A phenylalanine sits amid the helices of this site on an Actinomycetota anti-sigma factor antagonist, with nonpolar side chains beside it and charged ones farther out. All structures and binding effects described here were predicted by computation, and none was measured in a laboratory.

The target sequence: MMFDLVATEPVDGVVVIAIIGELDISTAPRLREELIHRTAELKTPKIVLDLAGVDLVDPTGLGVIFEGVKRTRLRGGDLALARAEPEVRRDLEITRVIEILPVSDSVEDAIATLSGP

The starting design, a 64-residue minibinder: SKIDRIRFLVQLIIDLMEVIEEDEEEDEDVDEEVEEEINEEFGELIEKLVEEAVELIEELIREQ

Predicted starting complex, target first:
Amino acid sequence: MMFDLVATEPVDGVVVIAIIGELDISTAPRLREELIHRTAELKTPKIVLDLAGVDLVDPTGLGVIFEGVKRTRLRGGDLALARAEPEVRRDLEITRVIEILPVSDSVEDAIATLSGP
Amino acid sequence: SKIDRIRFLVQLIIDLMEVIEEDEEEDEDVDEEVEEEINEEFGELIEKLVEEAVELIEELIREQ
């Protein structure tokens, strides 16, 4: 029930941030700060947001994610989503977010989209 | 509900507009053309969200 962010760097230059809990107006600032830090640390930021632990995403949370997309792409990197549970995935589809931010079925696949060719 | 979905869409539209209005260019090594390209892509999404919200509103009006 607590909101948490767990960051790892399983591949050099790619940060995976696991989000745990509800991503909404009360918790979005923590994700914003994490994204600001990670995009500042890397010359070409490549970030995966792992949504497996996410119970709910509201519009404010989505807004922070889009801020992250802009920040990473401005520096030649990118941001990818992985492992959305069915309810969250449905929300991303209904709002057409998935047209800009496709969701991989695994973190490994998301990393591959950022690391390749 | 349709009303809940409309509220969600409107809030998302507002938040995306704020992302576009955030001018990263002022902060130094930001490529102006890249920023504009990203903002155009987000603007296209906003247009689709507005269209969806309007359709939901029109459906509510027809139900009266």

That phenylalanine was the target's F66. The binder laid two helices across it, while the loop joining them reached the target's K70 and L74. Each step mutated the working design, meaning the best design up to that point.

The first step was E52Q, in the binder's second helix, where the glutamate only grazed the target's R96. The variant was predicted to bind no differently from the working design. Q52 formed a hydrogen bond to the backbone of the target's I94, apparently too small a gain to register, and the mutation was not kept.

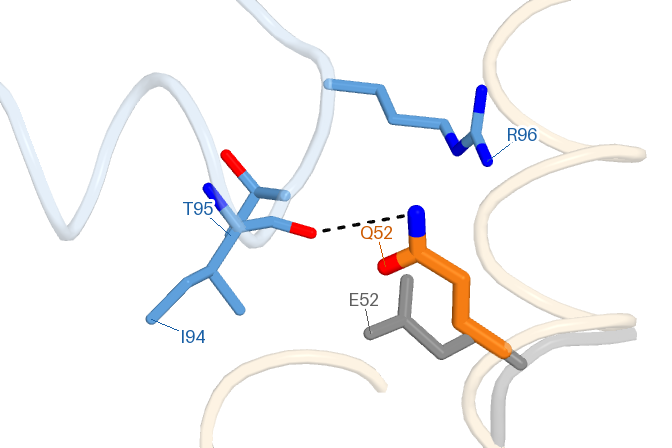
E52Q near the target's I94, T95 and R96, with the old side chain in gray, the new one in orange and target residues in blue. The close-ups each come from a single predicted structure, whose polar contacts are dashed; some don't hold up in repeat predictions, and the text doesn't count them.

Step two paired L12A with I38F. In the first helix, L12 had rested against the target's L62 and T95; in the second, I38 had met its K70, R73 and L74. Honestly, the modelled mutant looked like a large setback. A12 reached only T95, F38 traded L74 for V69, and the binder's L45 came away from F66. Alanine may have left a hollow or the ring may have crowded its neighbours, but the two effects could not be separated.

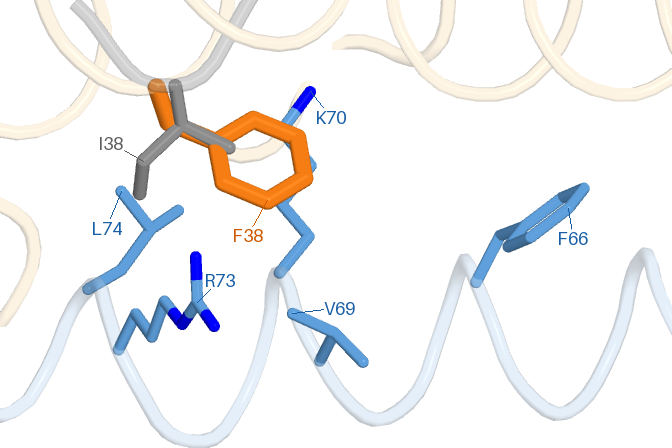
I38F with the target's F66, V69, K70, R73 and L74.

Step three, L12F, changed the same leucine beside the target's L62 and T95. The binder carrying it outperformed the working design in predicted binding and replaced it. F12 retained both contacts and added the target's F66 and V97, suggesting that the ring filled nonpolar space that leucine had left open.

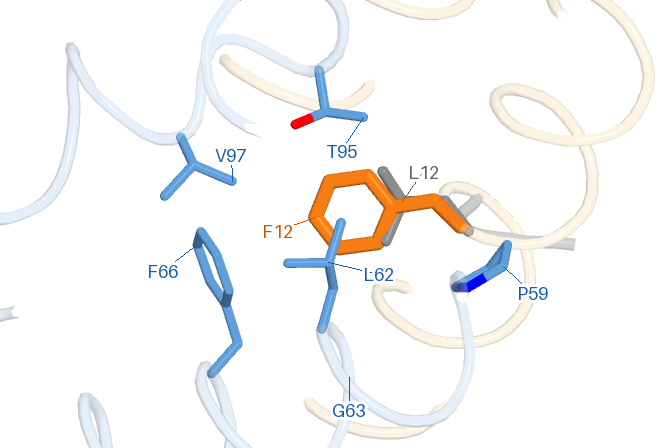
L12F among the target's P59, L62, G63, F66, T95 and V97.

Step four examined D4A, at a first-helix position with no lasting contact with the target. Computed binding was essentially unaffected, and D4 stayed. Alanine made no steady contact either, probably because the position lay outside the interface.

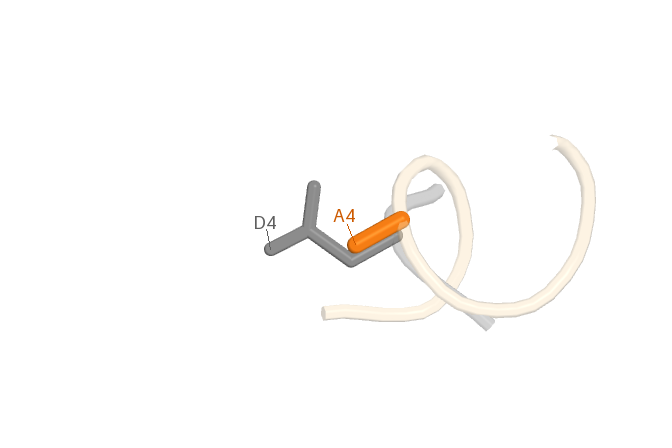
D4A, with no target residue near enough to be drawn.

Step five combined D15E with E52Q. The binder's D15 had hydrogen-bonded to the backbone of the target's T60, and E52 still just brushed R96. This variant was predicted to be a stronger binder than the working design, and both mutations were carried forward alongside F12. E15 lay against the target's P59 and T60 with a hydrogen bond to T60, while Q52 hydrogen-bonded to R96 and the I94 backbone. Glutamate's extra reach plausibly helped, since E52Q had been neutral earlier. That test preceded F12, however, and D15E was never tried alone, so the credit belonged to the pair.

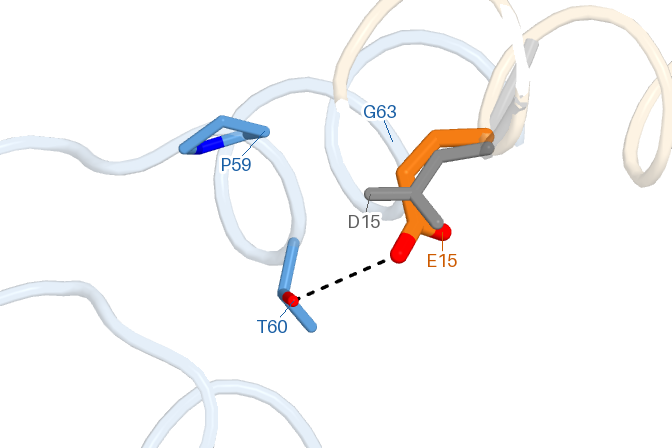
D15E beside the target's P59, T60 and G63.

Step six brought Q11M and I38W. The binder's Q11 had leaned on the target's P59, and I38 on K70, R73 and L74. In the prediction, the mutant looked far worse than the working design. M11 still met P59, but W38 held only R73, and the binder's V34 and F42 lost the target's L74 and V69, respectively. As in step two, a ring at position 38 may have been too bulky for the second helix to seat properly, though neither step isolated it.

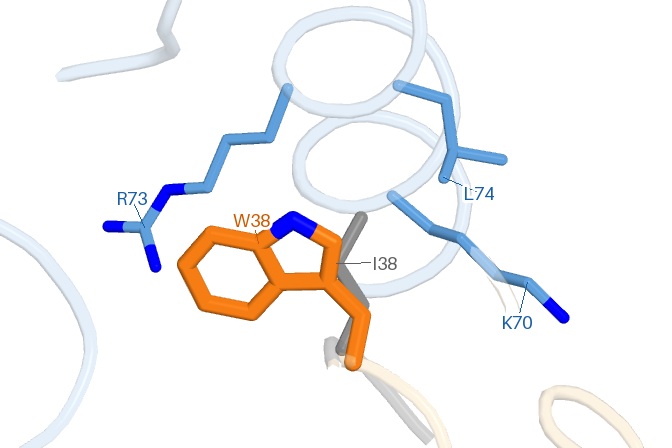
I38W with the target's K70, R73 and L74.

Step seven made E41D and F42D in the second helix. E41 had formed a salt bridge with the target's R73 and touched I100, while F42 had covered F66, V69 and K70. The binder carrying both fell far short of the working design in computed binding. D41 had no stable partner. D42 stayed by F66 and gained a salt bridge to K70 but lost V69, and the binder's F12 slipped off F66. Placing a charge against a nonpolar patch was probably costly, and the lost R73 pairing may have added to that.

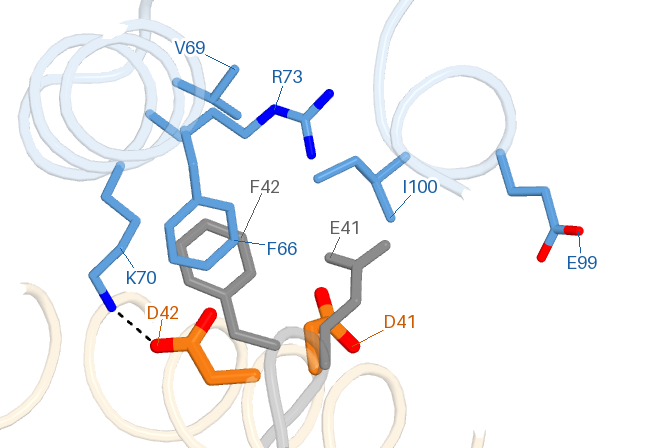
F42D and E41D with the target's F66, V69, K70, R73, E99 and I100.

Step eight examined E24L in the binder's loop, where glutamate had touched the target's L74. Predicted binding was about the same, so it was not adopted. Leucine spread across the target's K70, R71 and L74, and the binder's E22 gained a salt bridge to R71. Contacts from a presumably mobile loop may have been worth little.

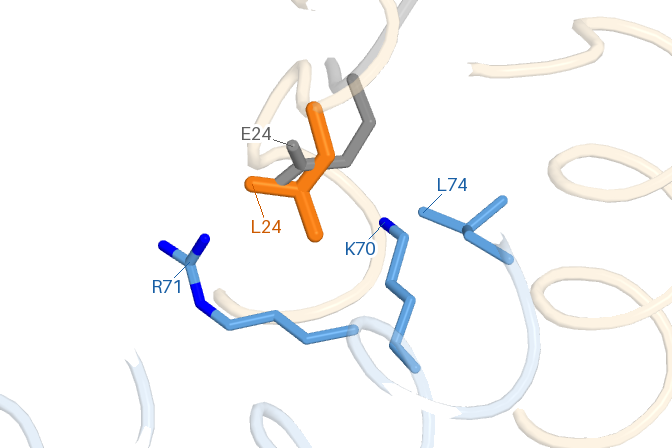
E24L beside the target's K70, R71 and L74.

Step nine was L16W, at a first-helix leucine that sat against the target's F66. The variant was predicted to be a much weaker binder than the working design. W16 still touched F66, but the binder's F42 lost that contact, its F12 lost V97, and its E35 no longer lay against K70. The large indole seemed to displace neighbours in an already well-filled core.

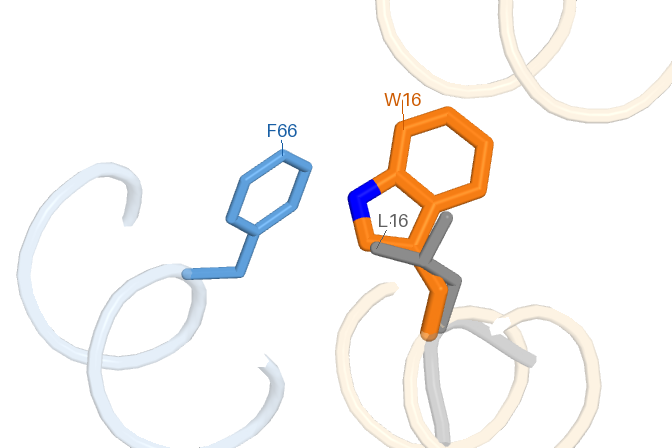
L16W against the target's F66.

Step ten joined E22L with N39D. The loop residue E22 had sat near the like-charged E67 of the target and made a backbone hydrogen bond to K70, to which the second helix's N39 also hydrogen-bonded. Honestly, the modelled mutant looked like a wash, and neither mutation was kept. L22 rested on E67, and D39 formed a salt bridge with K70. The apparently better charge pairing did not explain the flat result.

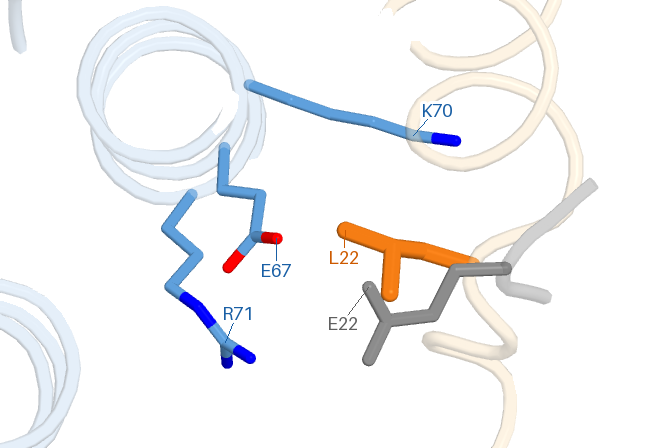
E22L with the target's E67, K70 and R71.

Step eleven introduced F8L and E15H in the first helix. F8 had contacted the target's D58, P59, L62 and T95, and E15 its P59 and T60. The binder carrying them roughly matched the working design in predicted binding and did not replace it. L8 kept P59 and T95 and exchanged the others for D91, H15 preserved the glutamate's contacts and hydrogen bond, and the binder's R5 and L9 reached I94. Reach and hydrogen bonding may have mattered more than charge at position 15, although the mutations could have offset each other.

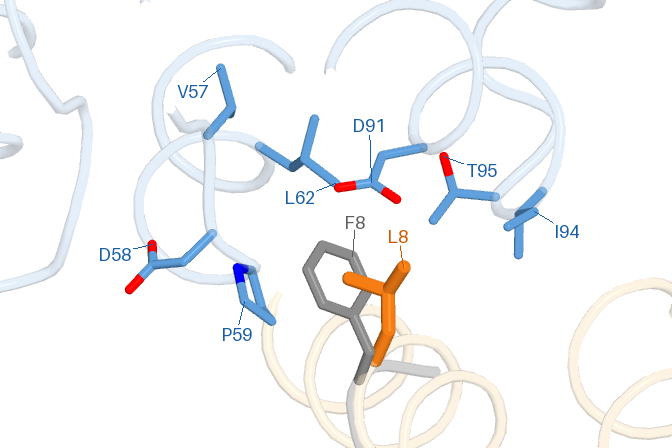
F8L among the target's V57, D58, P59, L62, D91, I94 and T95.

Step twelve examined E22L alone, replacing the loop glutamate near the target's E67 and K70. Computed binding hardly moved, and E22 remained. L22 again lay on E67, while the backbone hydrogen bond to K70 passed to the binder's I20. Water may already have screened the repulsion between the glutamates, leaving little to relieve.

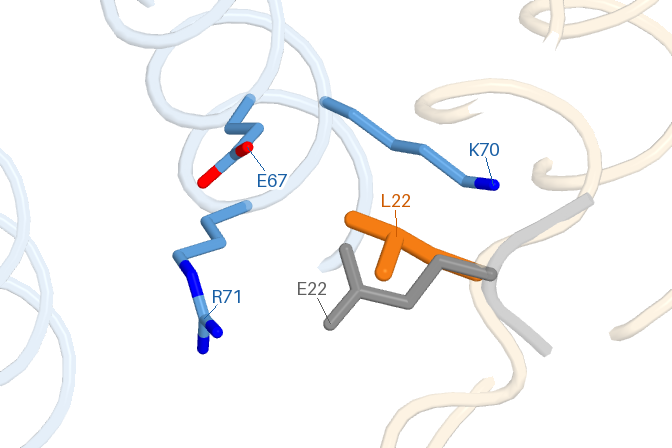
E22L near the target's E67, K70 and R71.

Step thirteen paired Q11F with E41F. Q11 had touched the target's P59, and E41 had engaged R73 and I100. This variant was predicted to bind more weakly than the working design. The rings kept P59 and I100, respectively, but the R73 salt bridge disappeared, as did the one between the binder's K48 and the target's E99. The binder's V19 also left F66. Lost charge pairing was a plausible cause, though neither mutation was tested separately.

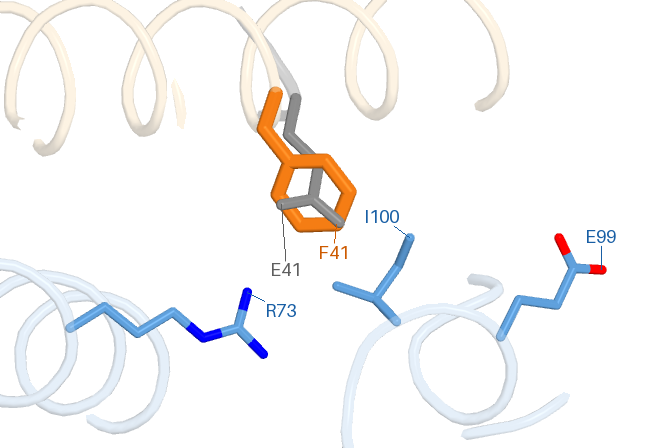
E41F with the target's R73, E99 and I100.

Step fourteen combined Q11G and E24L, at residues that had met the target's P59 and L74, respectively. As modelled, the mutant looked neither better nor worse, and it was set aside. G11 scarcely reached P59, while L24 contacted the target's E67, K70 and R71, with a backbone hydrogen bond to R71. The binder's F8 gained contacts, but its E15 lost the hydrogen bond to T60. Either the glutamine contributed little or gains and losses cancelled.

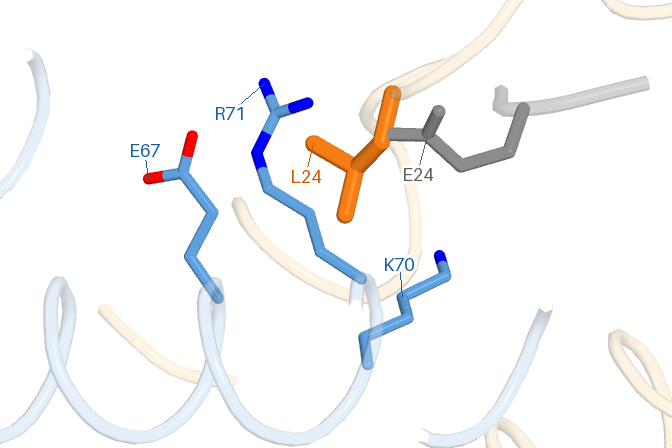
E24L by the target's E67, K70 and R71, with the old binder laid onto the new pose.

Step fifteen was N39D alone, at the asparagine that hydrogen-bonded to the target's K70. The binder carrying it equalled the working design in expected binding, so N39 stayed. The hydrogen bond became a salt bridge, whose attraction was perhaps offset by the cost of stripping water from a charged group.

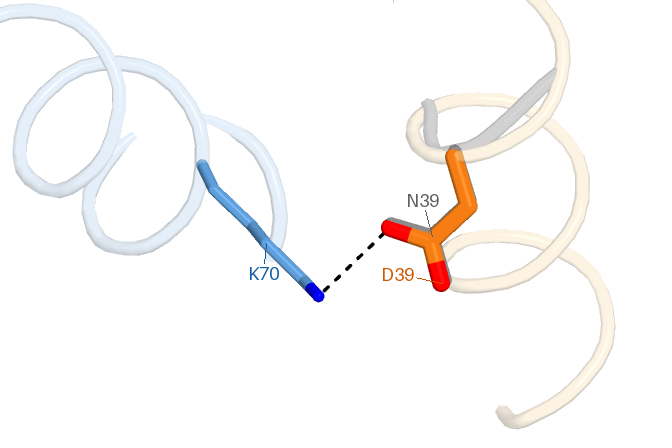
N39D beside the target's K70.

Step sixteen examined E22L with E24L, replacing loop glutamates that had lain by the target's E67, K70 and L74. Predicted binding was largely unchanged, and the working design stood. L22 touched E67 and kept the backbone hydrogen bond to K70, while L24 covered K70, R71 and L74. Extra nonpolar contact along this mostly charged edge again seemed to add little.

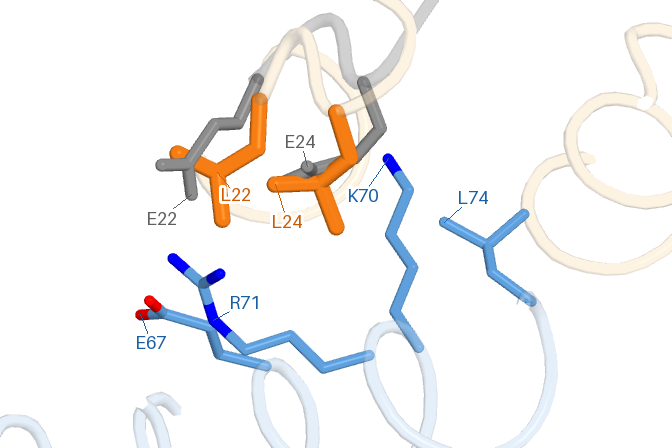
E24L and E22L with the target's E67, K70, R71 and L74.

The best design overall carried L12F, D15E and E52Q. Its interface was modelled with confidence, and it was predicted to bind far better than the starting design.

Its sequence: SKIDRIRFLVQFIIELMEVIEEDEEEDEDVDEEVEEEINEEFGELIEKLVEQAVELIEELIREQ

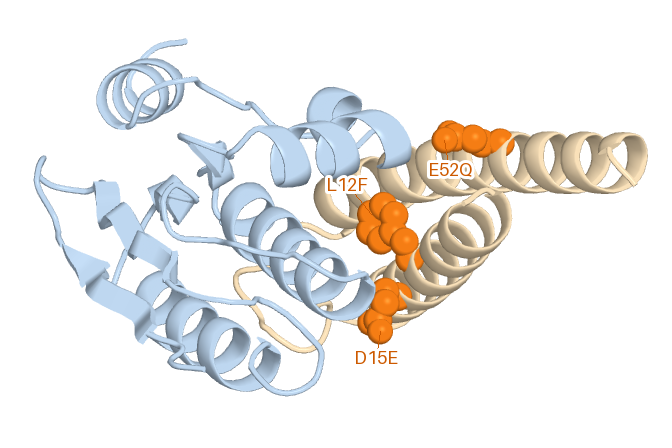
The whole final complex, with the target in pale blue, the binder in pale orange and side chains that differ from the start as orange spheres.

The predictions favored a closely fitted nonpolar core around the target's F66: phenylalanine at binder position 12, leucine rather than tryptophan at 16, and F42, supported by V19 and L45. Around that core they favored isoleucine at 38, a glutamate at 41 able to reach the target's R73, and, as a pair, a side chain at 15 long enough to touch P59 while hydrogen-bonding to T60 and a glutamine at 52 facing I94 and R96.

They disfavored extra bulk at 16 most clearly. On the evidence of paired mutations only, they also argued against alanine at 12, aromatic rings at 38, losing the salt bridge at 41 and aspartate at 42. Leucines at loop positions 22 and 24 and aspartate at 39 were tolerated but brought no predicted gain, even where they added contacts.